Side-chain substitutions in a minibinder designed against CutA

The target was the divalent-cation tolerance protein CutA.

Target sequence: MTVQDLVVVYATFPDKDLAREVGRAAVEARLAACVNILPMAFSIYAWEGEVHDADETVAIFKTRTVQVDALMAEIIRLHPYDVPGMVALPVVAAPENYADWIRFETGAPFPPPPPVEEPPED

Starting minibinder sequence: SMEEVRRALEEIAEEVRANGSYSAKVKAFLEEFIIMLELYARDGLTKKNKKEYLDMLKEAARETFSDPKELEQAEKAIEEIVEIVLDLLQ

Here is the predicted structure of the unmutated complex.
Amino acid sequence: MTVQDLVVVYATFPDKDLAREVGRAAVEARLAACVNILPMAFSIYAWEGEVHDADETVAIFKTRTVQVDALMAEIIRLHPYDVPGMVALPVVAAPENYADWIRFETGAPFPPPPPVEEPPED
Amino acid sequence: SMEEVRRALEEIAEEVRANGSYSAKVKAFLEEFIIMLELYARDGLTKKNKKEYLDMLKEAARETFSDPKELEQAEKAIEEIVEIVLDLLQ
Repeated sequence: MTVQDLVVVYATFPDKDLAREVGRAAVEARLAACVNILPMAFSIYAWEGEVHDADETVAIFKTRTVQVDALMAEIIRLHPYDVPGMVALPVVAAPENYADWIRFETGAPFPPPPPVEEPPED
Repeated sequence: SMEEVRRALEEIAEEVRANGSYSAKVKAFLEEFIIMLELYARDGLTKKNKKEYLDMLKEAARETFSDPKELEQAEKAIEEIVEIVLDLLQ
């Protein structure tokens, strides 16, 4: 019902291979439940008094609020820029099962619940 | 009931935060444990499968703590809190 504990981290990367590498590391470390990678974005931004244009990759991480600082620190550690472009955005709604999945997958050191053992067939 | 479980876990979390005998690391671990335990209680923890849950939760404690005193505190708290939740789930 409530999803106040859920956050999306929106980050840009100079290329899709780096975004995939960082995204995989974040999911393997259970800092995010998933990352969606949009391999081509056109960025227009102001920097040092000029307007710049670049091709970038967008990565969208889904996680819990308590993981945001650790997730951002990991992205910064692996990112080639001193100031990576990223923001954390609150989640205002999600289906309950999807929200629970995010919570279980970002609950390290605690694993997701064990699977229900099915009786043997035949 | 789950309302009773949620209320009990909120009270336990307050007690954990106020416990002066717990290190900051033990407090952080137990606060995360309490959040996860509410989810486990909604998703299938029962008296029948208690052992499987306790085994995995204690493994998480062993992965977190190398200090024997902190590990003992965490494992004891896990056992006590899981029992409280199971009693309320009846």

All structures and all effects on binding described here were computational predictions, not measurements.

1. The starting design served as the template, the best design so far, against which a variant was compared. The substitution Phe29Glu, in the binder's second helix, replaced a ring that rested against Pro109 and Phe110 in a loop of the target. Predicted binding was much weaker, and the variant could not be placed reliably on CutA. A charged carboxylate was probably a poor partner for two nonpolar rings.

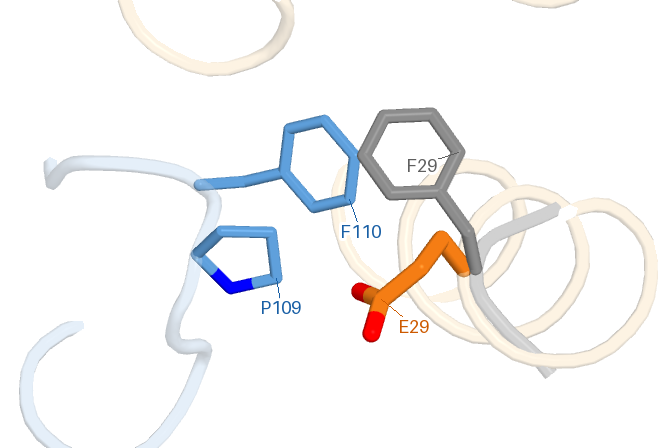
Phe29Glu beside target Pro109 and Phe110, with the old side chain in gray, the new one in orange and target residues in blue. Each close-up shows one of several predicted models, with close polar atoms joined by dashes; a bond that most other predictions lack is treated as absent in the text.

2. Phe29Met/Glu32Trp/Ile35Tyr/Met36Ser altered four positions along helix 2. Besides the Phe29 contacts, these included the salt bridge from Glu32 to target Arg64, a glancing contact of Ile35 with that arginine, and the contacts of Met36 with target Phe104, Gly107 and Phe110. The combination was predicted to be severely damaging and left the binding mode uncertain. Losing a charge pair while reshaping the surface around target Phe110 may have been responsible, but no single substitution could be blamed.

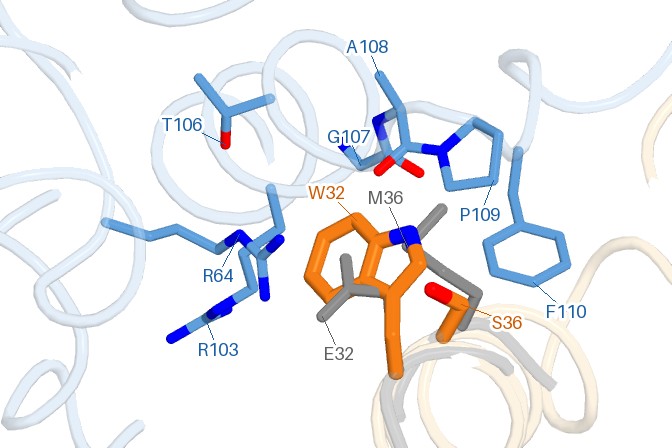
Glu32Trp and Met36Ser, overlaid on the template's pose, near target Arg64, Arg103, Gly107 and Phe110.

3. Leu71Gln put a polar amide in helix 4, where the leucine had no lasting contact with the target. The substitution was predicted to be tolerated, with binding about the same. The glutamine also stayed clear of CutA, which probably explained the indifference. The template kept Leu71.

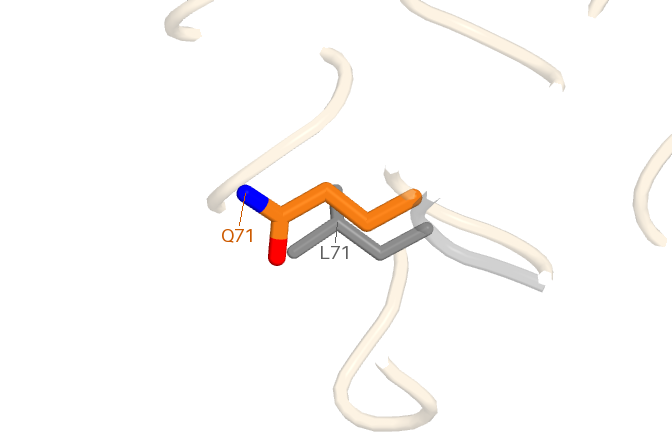
Leu71Gln, with no target residue near enough to be drawn.

4. Phe29Met, on its own, exchanged the ring next to target Pro109 and Phe110 for a flexible, nonpolar chain. It was predicted to diminish binding, though less than glutamate had, and no dependable complex emerged. Hydrophobic character seemed to help here, but methionine presumably lacked the broad, rigid face that phenylalanine offered the target's rings.

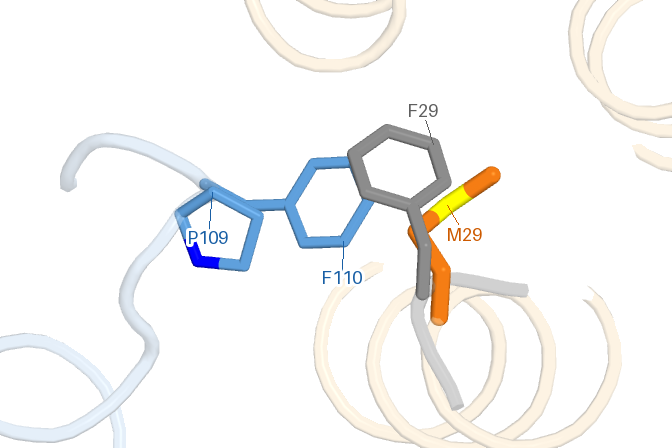
Phe29Met beside target Pro109 and Phe110.

5. Tyr40Glu replaced a helix 2 tyrosine that lay against target Phe104 and Pro113 and formed a hydrogen bond with the backbone of target Pro111. This variant was expected to be a much weaker binder, and its position on CutA was unresolved. Glutamate could neither reproduce the ring contacts nor donate a hydrogen bond to a backbone carbonyl, and either loss may have mattered.

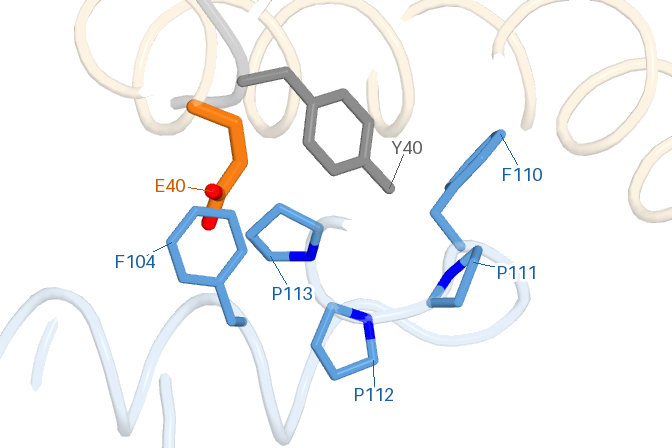
Tyr40Glu, overlaid on the template's pose, with target Phe104 and Phe110 through Pro113.

6. Tyr40Ile placed a branched hydrocarbon at the same site, among target Phe104, Pro111 and Pro113. Predicted binding was far weaker, again without a trustworthy arrangement of the two proteins. Since both a charged and a nonpolar replacement had fared poorly, the position probably depended on tyrosine's reach, flat ring or hydroxyl group.

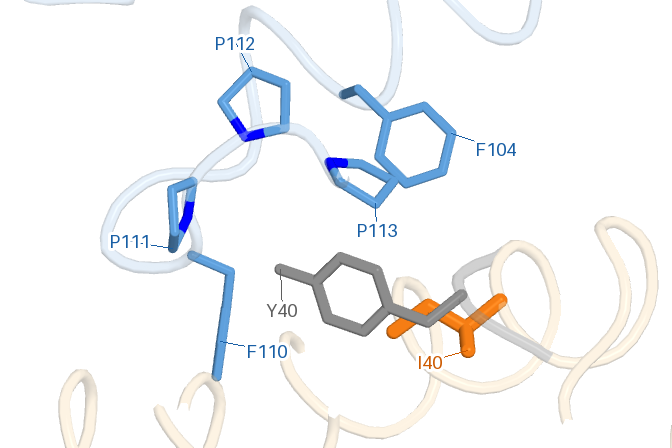
Tyr40Ile with target Phe104 and Phe110 through Pro113.

7. Glu32Gln/Tyr53Glu/Ala60Gly/Glu63Arg neutralized the salt-bridge partner of target Arg64 and changed three residues in helix 3. There, Tyr53 touched target Pro114, Ala60 touched target Pro109 and Phe110, and Glu63 made no persistent contact. The set was predicted to diminish binding sharply, and the complex was poorly defined. A lost charge pair, reduced nonpolar surface and a helix loosened by glycine were all plausible contributors.

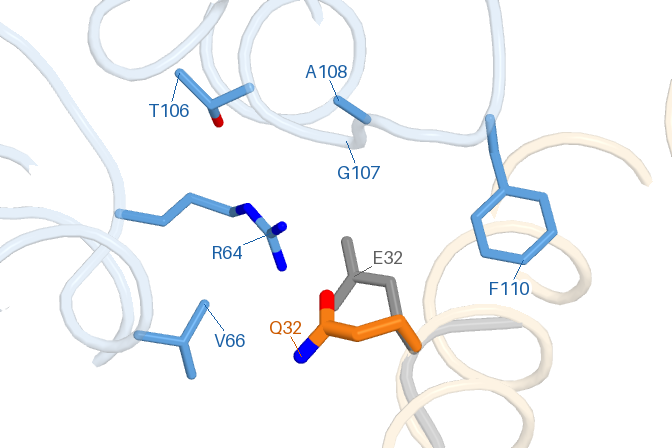
Glu32Gln, overlaid on the template's pose, near target Arg64, Gly107 and Phe110.

8. In Val16Ile/Lys25Glu/Leu39Ile/Glu63Lys, only Leu39 of helix 2 had been in steady contact with CutA, meeting Arg103 and Phe104 on a target helix. The variant was predicted to be strongly damaging, with no reliable binding mode. The contacts offered little explanation. Isoleucine's different branching might have fitted badly, but the two charge reversals or the change in helix 1 could also have acted indirectly.

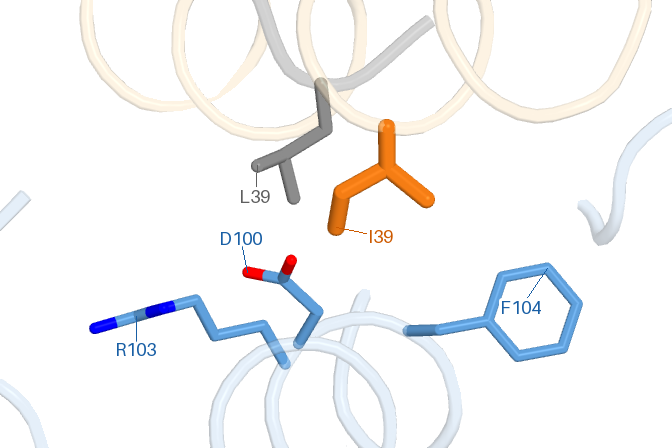
Leu39Ile beside target Asp100, Arg103 and Phe104.

9. Tyr53Asn shortened a helix 3 side chain whose ring lay against target Pro114. A much weaker binder was expected, and the prediction did not settle on a convincing complex. Aromatic rings associate well with proline, and a small amide probably could not cover it. Asparagine's low preference for helices may have added to the cost.

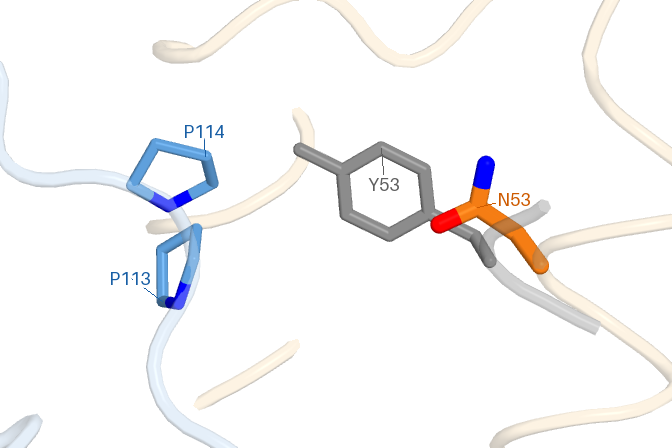
Tyr53Asn beside target Pro113 and Pro114.

10. Glu32Asn changed only the helix 2 glutamate that paired with target Arg64 and touched target Phe110. Predicted binding was weaker, and the variant's placement was doubtful. The shorter, neutral side chain could not form a salt bridge, which suggested that charge, length or both were useful here.

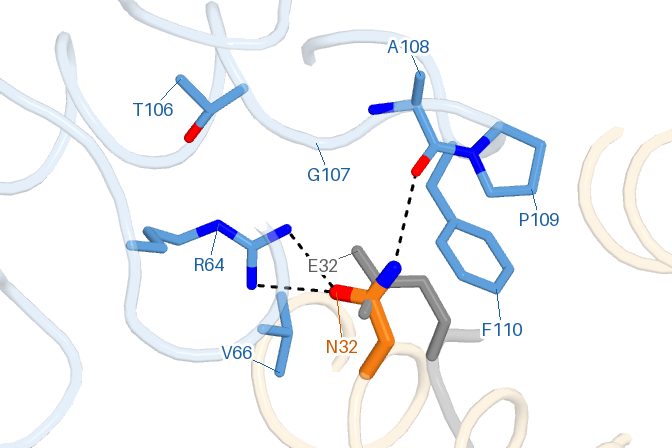
Glu32Asn near target Arg64, Gly107 and Phe110.

11. Phe29Leu/Leu39Ile/Glu52Leu/Glu63Lys changed the binder residues facing target Pro109 and Phe110 (position 29), Arg103 and Phe104 (position 39), and Pro114 (position 52), along with the noncontacting Glu63. Together they were predicted to be highly damaging, and no credible complex was obtained. Loss of the Phe29 ring was a reasonable suspect. However, Leu39Ile and Glu63Lys had also appeared together in variant 8, and their separate effects remained unknown.

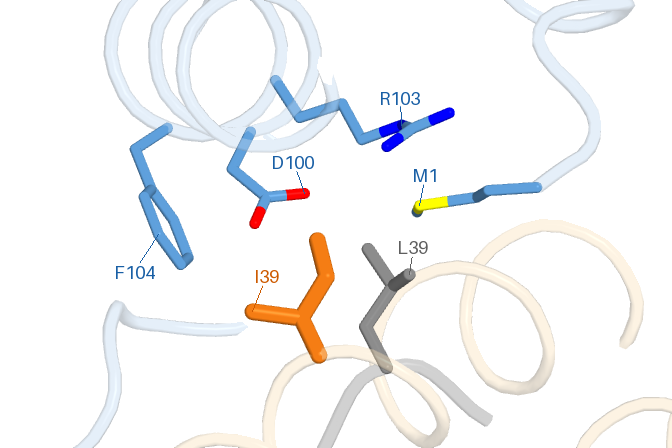
Leu39Ile with target Met1, Asp100, Arg103 and Phe104.

12. Asp43Lys reversed the charge of a helix 2 residue that touched target Phe104. The substitution was predicted to be advantageous. Lysine kept that contact, formed a salt bridge with target Asp100 and made a hydrogen bond to target Asn97. A long, positive side chain probably suited this acidic part of the target helix better than a short, negative one. The variant became the template.

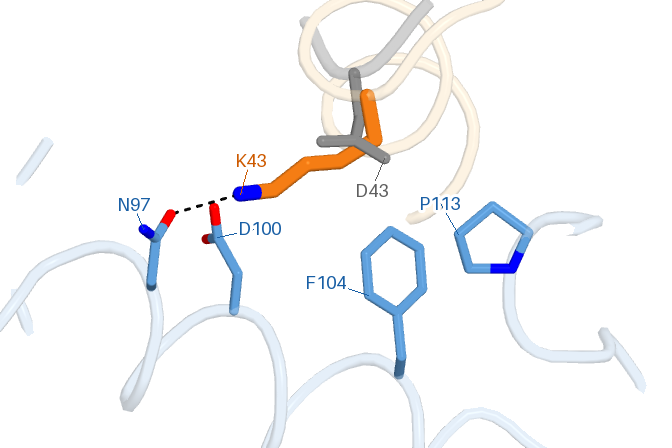
Asp43Lys with target Asn97, Asp100, Phe104 and Pro113.

13. Phe29Trp/Glu32Arg/Met36Glu/Arg42Pro altered three helix 2 residues around target Phe110, including the partner of target Arg64. It also replaced Arg42, which in the new template touched target Met1 and formed salt bridges with Glu96 and Asp100, although it lay near the like-charged Arg103. Predicted binding was far weaker, and the interface could not be modelled with confidence. Likely causes included repulsion between binder Arg32 and target Arg64, a charge in place of nonpolar Met36, and distortion of the helix by proline.

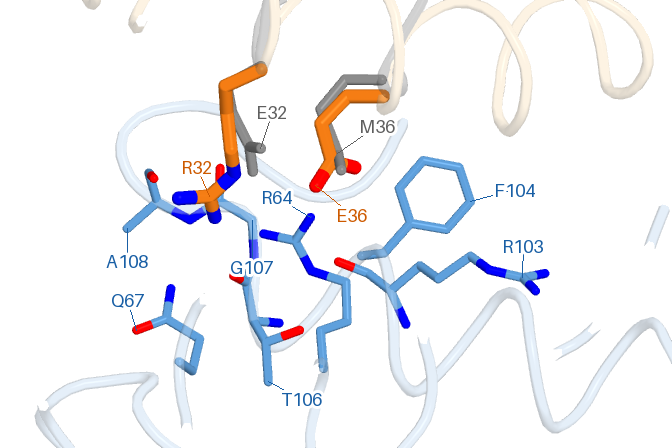
Glu32Arg and Met36Glu, overlaid on the template's pose, near target Arg64, Arg103, Phe104 and Gly107.

14. Ile35Tyr enlarged a helix 2 residue that only grazed target Arg64. It was predicted to boost binding. The tyrosine lay against target Met1, Arg64 and Arg103 and formed hydrogen bonds with Asp5 and Arg64, apparently reaching a polar patch that isoleucine had left unused. The same substitution had been part of variant 2, where its companions presumably outweighed any benefit. It was carried forward with Lys43.

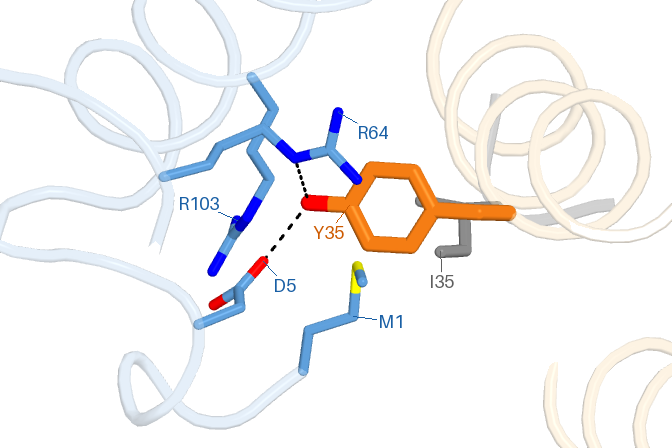
Ile35Tyr among target Met1, Asp5, Arg64 and Arg103.

15. Phe33Leu/Met36Gln/Leu39Val/Glu52Val changed four contacting residues. Phe33 had touched target Phe110; Met36, target Phe104, Gly107 and Phe110; Leu39, target Met1, Arg103 and Phe104; and Glu52, target Pro114. The variant was expected to be a stronger binder. Leu33 and Val52 kept their predecessors' partners, while Val39 met target Asp100, Arg103 and Phe104. Gln36 stayed against target Gly107 and Phe110 and added a hydrogen bond to the backbone of Arg103. Elsewhere, binder Lys43 reached target Pro113 but lost its salt bridge to Asp100, binder Arg42 lost its bridge to Glu96, and binder Tyr40 no longer touched Phe104. The new hydrogen bond and a nonpolar neighbor for the proline may have helped, but credit could not be divided. All four substitutions entered the template.

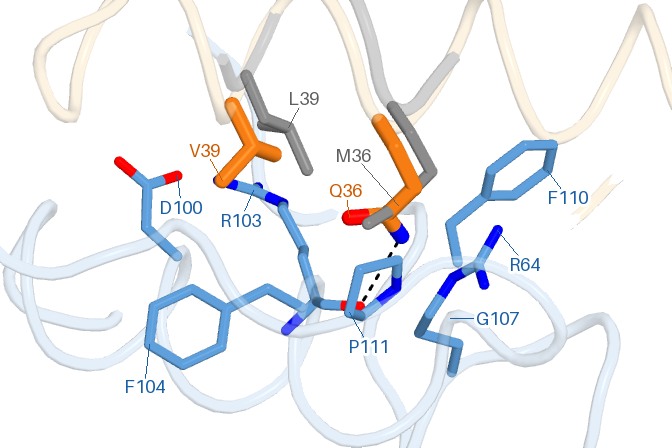
Met36Gln and Leu39Val near target Asp100, Arg103, Phe104, Gly107 and Phe110.

16. Tyr35Asn replaced the ring that now lay against, and formed hydrogen bonds with, target Asp5, Arg64 and Arg103. It was predicted to diminish binding greatly. Asparagine merely brushed Arg64, and the return of the salt bridges from binder Arg42 to target Glu96 and binder Lys43 to target Asp100 did not compensate. Like isoleucine, asparagine was probably too short to span this patch, despite its ability to form hydrogen bonds.

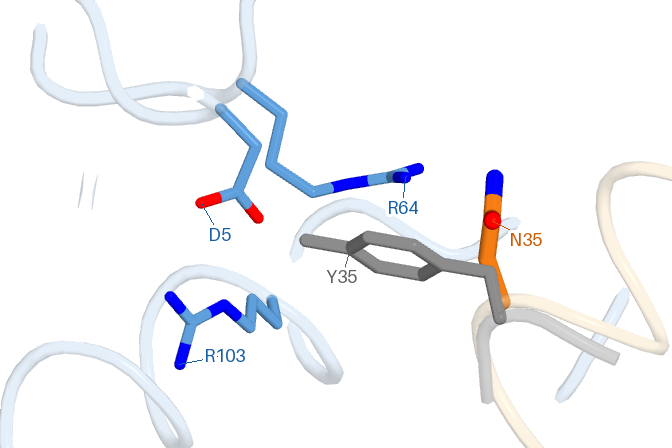
Tyr35Asn with target Asp5, Arg64 and Arg103.

17. Phe29Gln introduced a neutral amide in place of the ring against target Pro109 and Phe110. Predicted binding was much weaker, and the variant had no well-defined place on CutA. Because glutamine carried no charge, the similar result with glutamate probably reflected polarity and loss of the ring more than charge alone.

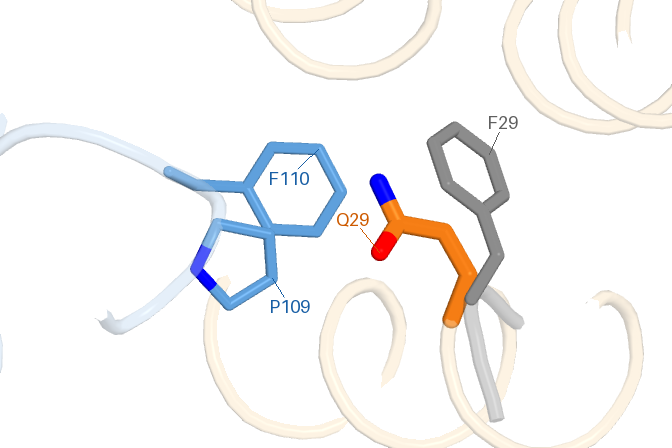
Phe29Gln beside target Pro109 and Phe110.

The best design overall was variant 15, which carried Phe33Leu/Ile35Tyr/Met36Gln/Leu39Val/Asp43Lys/Glu52Val. Its predicted binding was far stronger than that of the starting design, and its interface was modelled with confidence.

Final minibinder sequence: SMEEVRRALEEIAEEVRANGSYSAKVKAFLEELIYQLEVYARKGLTKKNKKVYLDMLKEAARETFSDPKELEQAEKAIEEIVEIVLDLLQ

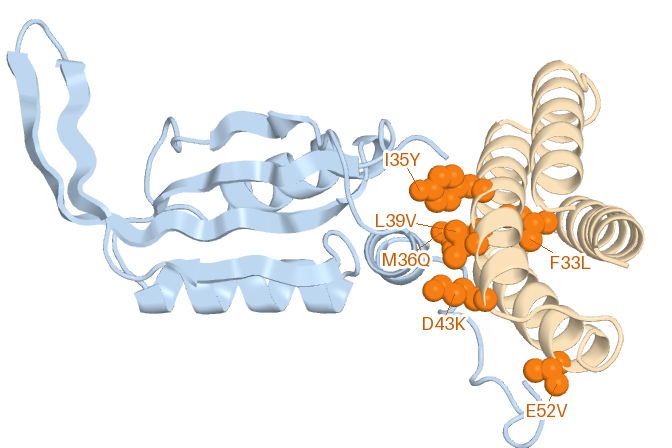
The final complex, with the target in pale blue, the binder in pale orange and the side chains that differ from the start as orange spheres.

Against the target's proline-rich loop, the predictions favored aromatic side chains: binder Phe29 on Pro109 and Phe110, Tyr40 on Pro113 with a hydrogen bond to the Pro111 backbone, and Tyr53 on Pro114. Binder Leu33, Val52, Met56, Leu57 and Ala60 completed this nonpolar surface, although none was tested alone.

Beside the loop, the predictions favored polar side chains with enough reach. Binder Glu32 paired with target Arg64, Tyr35 spanned target Asp5, Arg64 and Arg103, and Lys43 met target Asn97 and Asp100. Binder Arg42 supplied a salt bridge to Asp100 but was never varied by itself. Gln36 and Val39, against the target helix, were supported only as part of a group.

The predictions argued against removing the rings at binder positions 29, 35, 40 and 53, whether for polar side chains or, where tried, for aliphatic ones. They also disfavored a short, neutral residue at position 32 and preferred lysine to aspartate at position 43. Additional salt bridges were not enough to make up for losing the tyrosine at position 35.